Let's begin with a glutamate. It sits on a helix near the end of our target, adenosylcobinamide amidohydrolase from Brevibacillus, and in the starting complex it takes both a salt bridge and a hydrogen bond from our binder, a nanobody of 119 residues. Nothing here comes from a measurement: every structure and every outcome is computed.

Here is the target: MQFIKDWYLDVNEKRVLIHYPKGFRACSSAVFGGGISEAKWVLNQYVGKSYLSDNPEEDIRRFVLQNQAIPEQTIGLLTAACVEDVGVSTLKGDEFELCAIVTTGVGNAARAGTVEQRYNAYAAGTINTVVFIDGNLTDGALVNAVITATEAKTIALAEMGISDGEGRGATGTTTDAIVVAATCDQSHYQSVHPYAGTATNLGHAIACAVRDATRMALTHELNRKERRSAE

And here is the starting nanobody: QLQLVESGGGLVQPGGSLRLSCEASGFPIRFLLMGWYRQAPGKQRELVAFINVLDTTRYADSVKGRFTISRDNAKNTVYLQMNSLRPEDTAIYYCAASRFDGGDPRRYWGKGTPVTVSS

Structure prediction before any mutation:
Amino acid sequence: MQFIKDWYLDVNEKRVLIHYPKGFRACSSAVFGGGISEAKWVLNQYVGKSYLSDNPEEDIRRFVLQNQAIPEQTIGLLTAACVEDVGVSTLKGDEFELCAIVTTGVGNAARAGTVEQRYNAYAAGTINTVVFIDGNLTDGALVNAVITATEAKTIALAEMGISDGEGRGATGTTTDAIVVAATCDQSHYQSVHPYAGTATNLGHAIACAVRDATRMALTHELNRKERRSAE
Amino acid sequence: QLQLVESGGGLVQPGGSLRLSCEASGFPIRFLLMGWYRQAPGKQRELVAFINVLDTTRYADSVKGRFTISRDNAKNTVYLQMNSLRPEDTAIYYCAASRFDGGDPRRYWGKGTPVTVSS
Repeated sequence: MQFIKDWYLDVNEKRVLIHYPKGFRACSSAVFGGGISEAKWVLNQYVGKSYLSDNPEEDIRRFVLQNQAIPEQTIGLLTAACVEDVGVSTLKGDEFELCAIVTTGVGNAARAGTVEQRYNAYAAGTINTVVFIDGNLTDGALVNAVITATEAKTIALAEMGISDGEGRGATGTTTDAIVVAATCDQSHYQSVHPYAGTATNLGHAIACAVRDATRMALTHELNRKERRSAE
Repeated sequence: QLQLVESGGGLVQPGGSLRLSCEASGFPIRFLLMGWYRQAPGKQRELVAFINVLDTTRYADSVKGRFTISRDNAKNTVYLQMNSLRPEDTAIYYCAASRFDGGDPRRYWGKGTPVTVSS
């Protein structure tokens, strides 16, 4: 898929790998390279539903090296989702272009504030959301974009009627993660986006792309599971 | 709660056409995997066609080229256009909807509408 020049997305049964050689600034909840950081790769690696680790950073470092990426320049996620079910959505707007890349597995769907099972060690994400933005964002806008992406994920689940197994509407899974990356390349675009809330043009596009990518991933997951039930 | 009501079944001669409708209430079909199944006397219920949220369709081999599934999200209704009907198409036709329930697919069924193809 073509997003922006020199941007690379590779998906196989084991992982999603994003490479942008010019680099990007990101805000993420990723266990490897998370927080506010600069990077050139995003890795979302499949590890399975029973993965539980008290040292996930070493596991991810090994996976990064296996993908010929540089660990110190990589944001790393682990997923229990079927990676081939990935949803991808792109939007272009005024002074930006963006791509949402979402993997979902809703076997552990949950409603925030009601989770009964809790972990002392890291568990792999079952909804992992990456929003990659060609555009100029302040650090505050990166944080605002995380809020907007989270709202959009939650709406996608609500629209598809996902429940927490107790009949309550789910807001996510027990182990969700989000990465928002921005190129911040003023040779591509001139304007700086100080906000990314749902009423801004950028925030609206983030919400639409994340909602659509999440719905796509959920639909792929449902189709696959229905096919196996029918066979 | 999600409810599915089929209509449009009846008696038709071989080579004829029927259009089945399934009106849903309690949940928007645009977010559901919708399908038609049929059950002939003495046989197991079998998939005829489905349409998912992305408008991807699939058909049983026995009906390809003759049947078309479609939906109207504004009317919350899914259709099955059945052309070139044969006696072996005689069955009770059921509308079905699938969604996740706690991470596994759950299927909801209508009561069915009978179709008889005979001269």

Numbering runs sequentially along each chain and follows no antibody scheme. Our glutamate is target E226, and its partners are R107 and S98 in the binder's CDR3. That loop also reaches the target loops around V106 and I162. CDR2 lies against target T219 and N223, while CDR1 covers E159 to G161 and R215. We compare each candidate with the incumbent, the best design so far.

## Candidate 1: P105F

Binder P105, in CDR3, rests against target L222, K225 and E226. The P105F variant is one to drop, as it is predicted to bind the target worse. It has no reliable pose, so we can only suspect that phenylalanine is too bulky, or that the loop needs proline's rigidity.

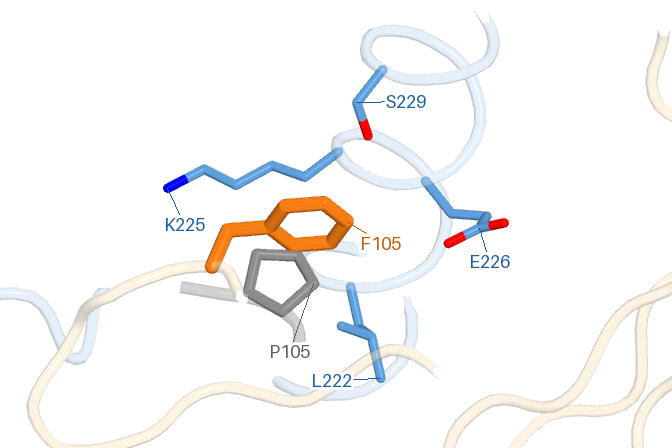
P105F beside target L222, K225 and E226, with the old side chain gray, the new one orange and target residues blue. The close-ups each come from a single predicted structure, whose polar contacts are dashed; the discussion ignores those that don't recur across predictions.

## Candidate 2: D101S

Binder D101, also in CDR3, only grazes target S163. For binding to the target, D101S is predicted to be harmful. The variant cannot be placed with confidence. So light a contact explains little, though the aspartate may contribute through its charge or by shaping the loop.

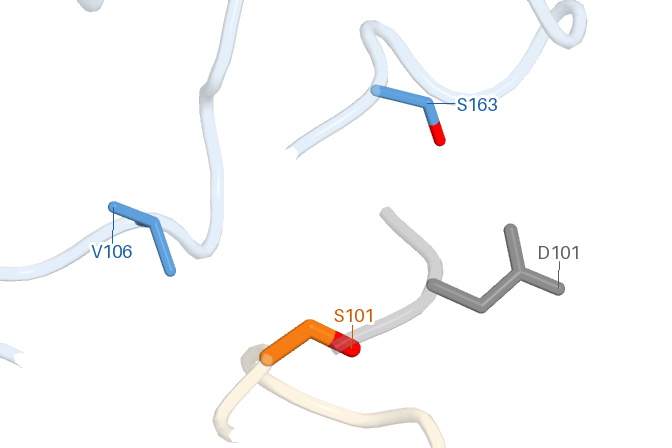
D101S laid onto the earlier design's pose, near target V106 and S163.

## Candidate 3: F100K

The ring of binder F100 sits among target V106, I162, E221 and L222, where the loops meet the helix. After F100K, the binder is expected to bind more loosely. No dependable pose emerges. Lysine could in principle pair with E221, but its charge probably suits the greasy neighbours poorly.

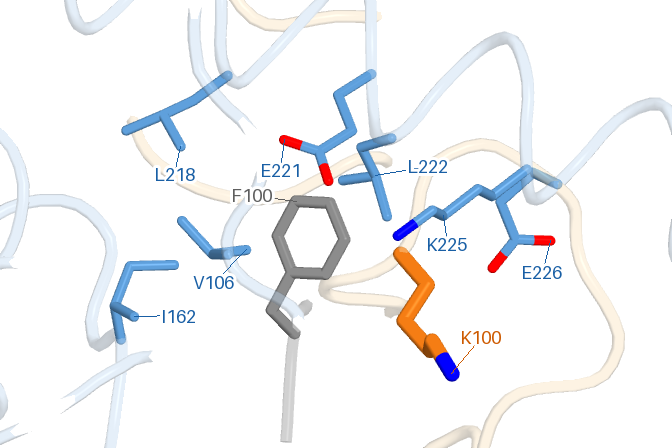
F100K laid onto the earlier design's pose, among target V106, I162, L218, E221 and L222.

## Candidate 4: D101V

We return to binder D101 and its glancing contact with target S163, now with a hydrophobic replacement. After D101V, the computed affinity for the target is lower. Again the placement is uncertain. Since serine and valine both lose ground, the carboxylate itself may be what matters.

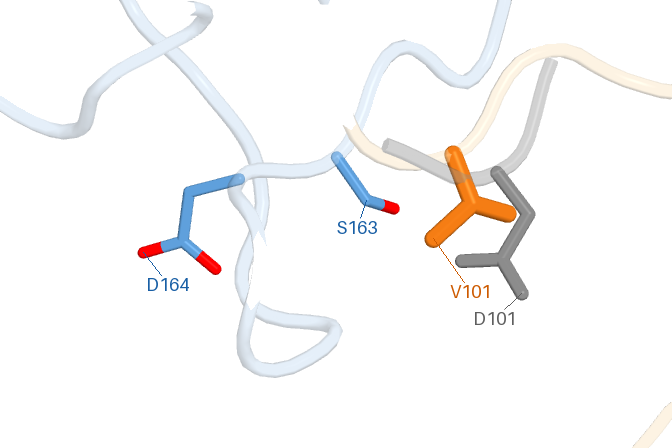
D101V near target S163 and D164.

## Candidate 5: D104E

Binder D104, in CDR3, has no lasting contact with the target, and glutamate extends its acid by one carbon. With D104E installed, we have a predicted superior binder, which becomes the incumbent. E104 finds no steady partner either. Elsewhere, binder L33 gains contact with target N223, and binder F31 loses target R215. These changes do not readily explain the gain.

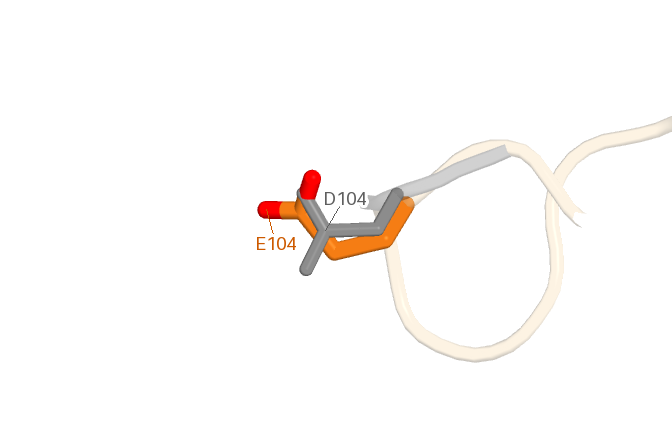
D104E, with no target residue close enough to be drawn.

## Candidate 6: L54Y

In CDR2, binder L54 leans on target M216 and T219. In terms of predicted binding, L54Y makes the binder far inferior to the incumbent. There is no trustworthy pose to inspect. Plausibly, leucine fits this face of the helix in a way that a longer, rigid ring with a polar tip cannot.

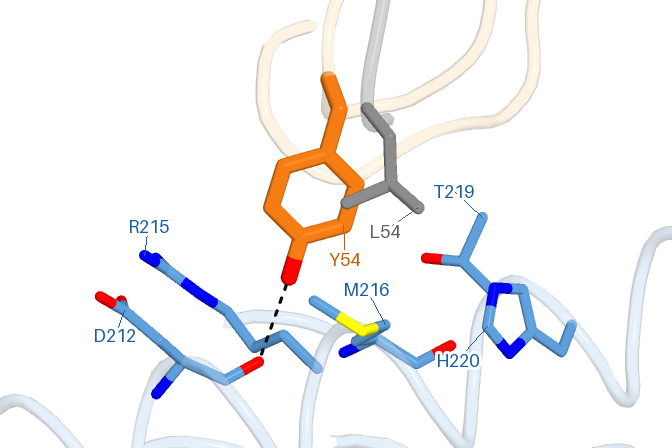
L54Y near target R215, M216, T219 and H220.

## Candidate 7: V53A

Next door, binder V53 just brushes target M160 and T219. The V53A variant is a keeper, modelled to bind the target better, so the incumbent now carries V53A+D104E. Alanine still skims T219, and binder F31 regains target R215. Removing valine's branches may let the neighbouring residues settle against the helix.

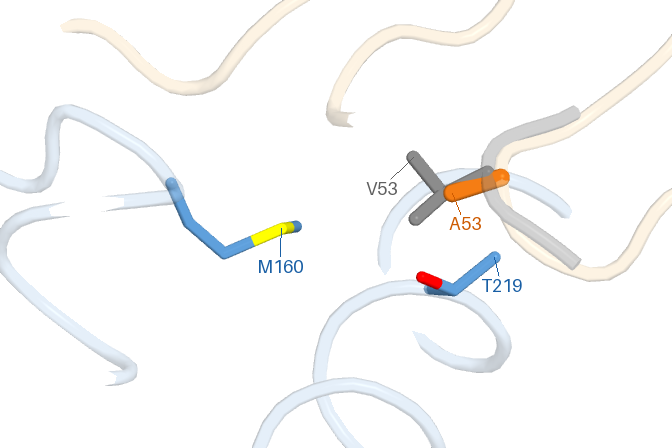
V53A beside target M160 and T219.

## Candidate 8: P105F

This mutation comes up again on the updated incumbent, where binder P105 still meets target L222, K225 and E226. For binding to the target, P105F is computed to be harmful. This time we have a pose, and the ring keeps proline's partners. Binder Y37 gains a hydrogen bond to target E226, while binder S98 loses its packing against that glutamate. The larger residue may be disturbing how CDR3 sits around E226.

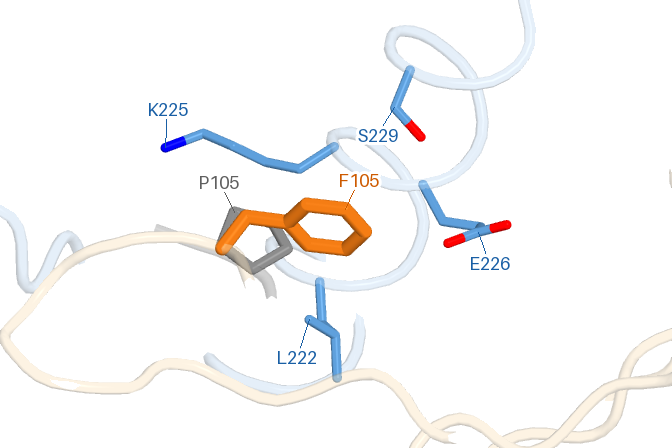
P105F with target L222, K225, E226 and S229.

## Candidate 9: N52D

Binder N52, in CDR2, lies against target T219 and N223 and hydrogen-bonds to the latter. After N52D, the binder is predicted to bind far more tightly, and the incumbent becomes N52D+V53A+D104E. Notice that aspartate makes the same contacts, so they cannot account for the gain. Charge might: a carboxylate is a strong hydrogen-bond acceptor, and it could also ease the repulsion between binder R58 and target R227, which lie close together.

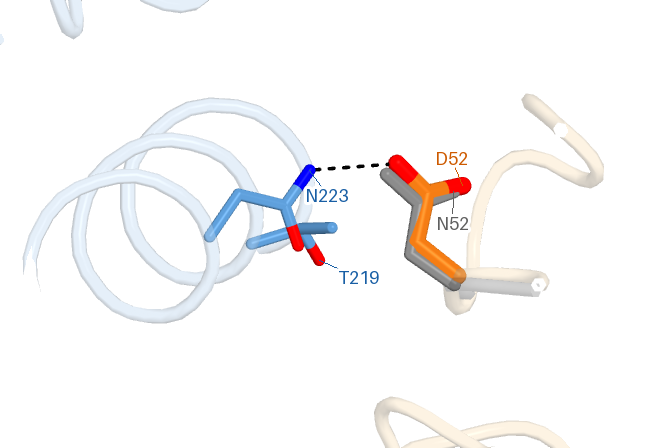
N52D beside target T219 and N223.

## Candidate 10: G103Q

Binder G103, in CDR3, uses its backbone to hydrogen-bond with target K225. After G103Q, the predicted affinity is about the same, and the incumbent stays. Glutamine preserves that bond, reaches target V106 and G107, and hydrogen-bonds to the G107 backbone. Meanwhile, binder L33 loses target L222, and binder F100 loses a contact it has in the incumbent, with target L218. The gains and losses seem to cancel.

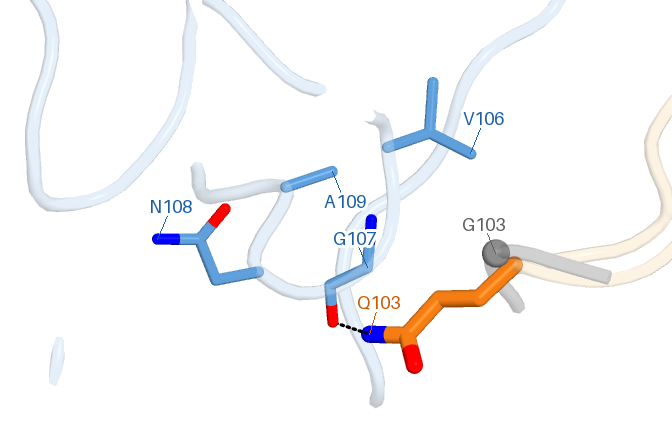
G103Q near target V106, G107, N108 and A109.

## Candidate 11: R99P

Binder R99, in CDR3, hydrogen-bonds to the backbone of target G161. With R99P installed, the design is expected to prove a far inferior binder. Its position on the target is unresolved. Proline has no hydrogen-bond donor and restricts the backbone, so it probably removes that link and may displace the adjacent F100 too.

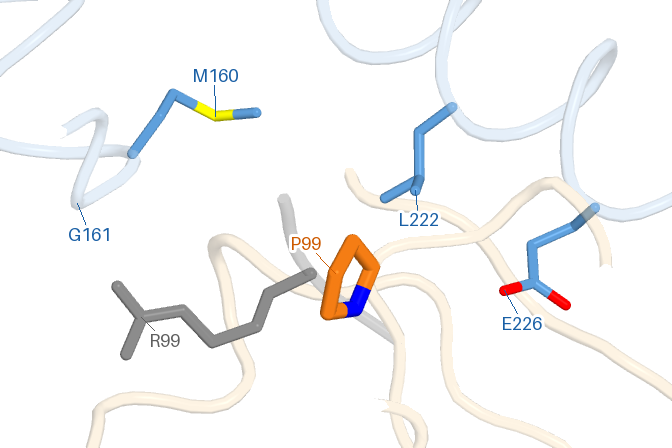
R99P laid onto the earlier design's pose, near target M160, G161, L222 and E226.

## Candidate 12: R107F

Binder R107 supplies the salt bridge to our opening glutamate, target E226. In terms of modelled binding, R107F leaves the binder far inferior to the incumbent. No convincing pose is found. Phenylalanine offers a carboxylate neither positive charge nor a hydrogen bond, which makes the missing bridge the likely cause.

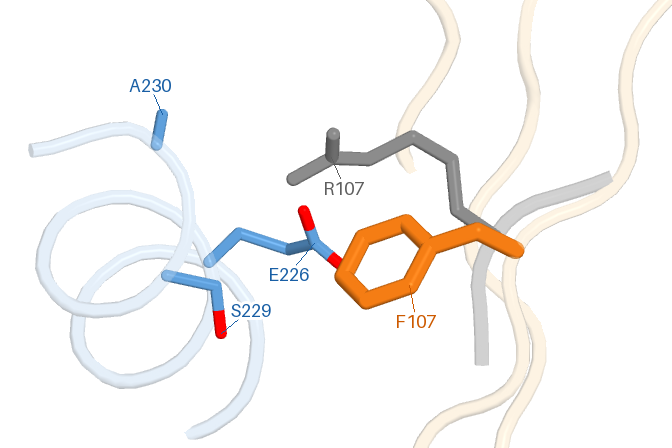
R107F laid onto the earlier design's pose, near target E226, S229 and A230.

## Candidate 13: F100I

In the incumbent, binder F100 nestles among target V106, I162, L218, E221 and L222. The F100I variant is dropped, with binding predicted to be worse. Isoleucine keeps these partners except L218, and binder D101 gains a hydrogen bond to target S163. Taken with the lysine result, this suggests that the pocket needs both a hydrophobic side chain and the reach of the ring.

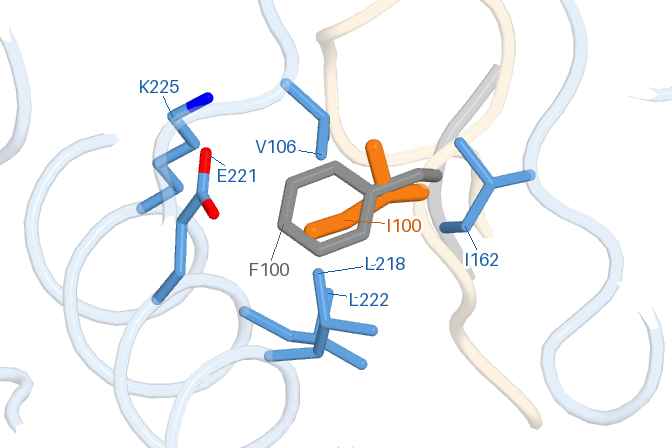
F100I among target V106, I162, L218, E221 and L222.

## Candidate 14: P105W

Now tryptophan replaces binder P105, in its seat against target L222, K225 and E226. For binding to the target, P105W is predicted to be very harmful. The pose shifts, and W105 meets target A158 and G169 instead. Binder F27, S98 and F100 lose their packing against target M160, E226 and L218, respectively. As with phenylalanine, the simplest reading is that a large aromatic unsettles the loop, here enough to move the binder.

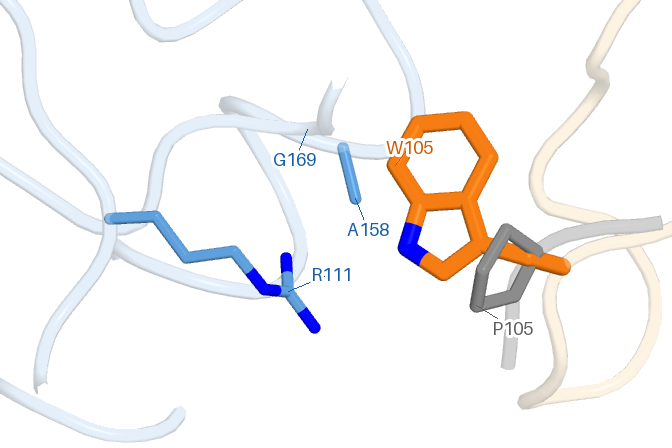
P105W with the old binder laid onto the new pose, near target R111, A158 and G169.

## Candidate 15: E104W

Binder E104 by now makes faint contact with target K225. After E104W, the binder is modelled to bind more loosely. Tryptophan does lie against K225, but binder L33 loses target L222. Perhaps an acid near that lysine is worth more than the added packing.

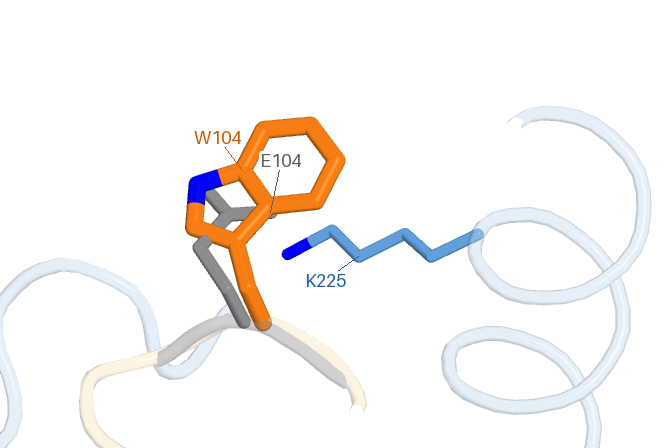
E104W beside target K225.

## Candidate 16: A53Y

Binder A53 has only a light touch on target T219. After A53Y, the predicted affinity for the target is far lower. Tyrosine presses against target R215 and hydrogen-bonds to it, yet binder F31 loses R215 and binder L54 loses target M216. The ring seems to win its contacts at its neighbours' expense, which fits with alanine outranking valine here.

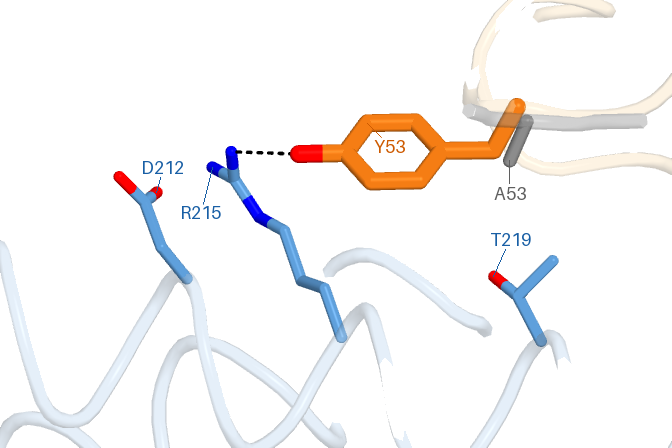
A53Y near target D212, R215 and T219.

## The design and its target

The best design of the series is candidate 9, carrying N52D+V53A+D104E, and it is predicted to bind far better than the start.

Here is its sequence: QLQLVESGGGLVQPGGSLRLSCEASGFPIRFLLMGWYRQAPGKQRELVAFIDALDTTRYADSVKGRFTISRDNAKNTVYLQMNSLRPEDTAIYYCAASRFDGGEPRRYWGKGTPVTVSS

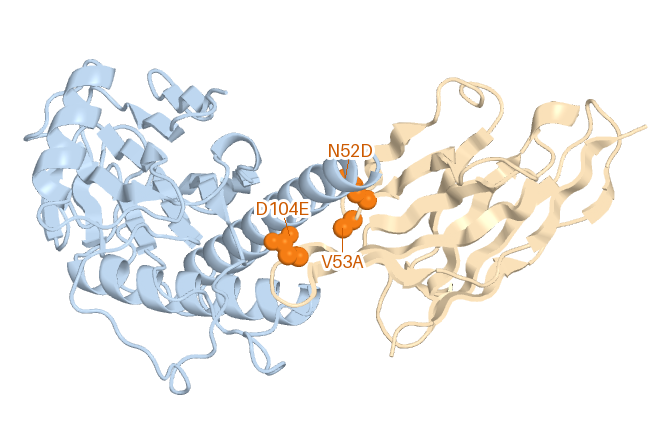
The whole final complex, with the target pale blue, the binder pale orange and the side chains of N52D+V53A+D104E as orange spheres.

So what does this target want? The final interface is confidently modelled, and CDR3 carries much of it. There the predictions favor phenylalanine at binder position 100, reaching target L218 between helix and loops, and a compact proline at 105 against the helix. They favor arginine at 107 for the salt bridge to target E226, and arginine at 99 for the link to the target's G161 backbone. Binder F27, F31, L33 and S98 also make contact, but no candidate varies them.

In CDR2, the predictions favor aspartate at 52 facing target N223, a small residue at 53, and leucine over tyrosine at 54. At the fringe of CDR3 they favor acids, aspartate at 101 and glutamate at 104, although neither makes much contact. Position 103 accepts glutamine without benefit.

What they disfavor is burying a charge at binder position 100, putting proline at 99, giving up those acids or the salt bridge, and placing large aromatics at 53, 54, 104 or 105. Against this target, a new contact has to be weighed against whatever its neighbours lose to make room for it.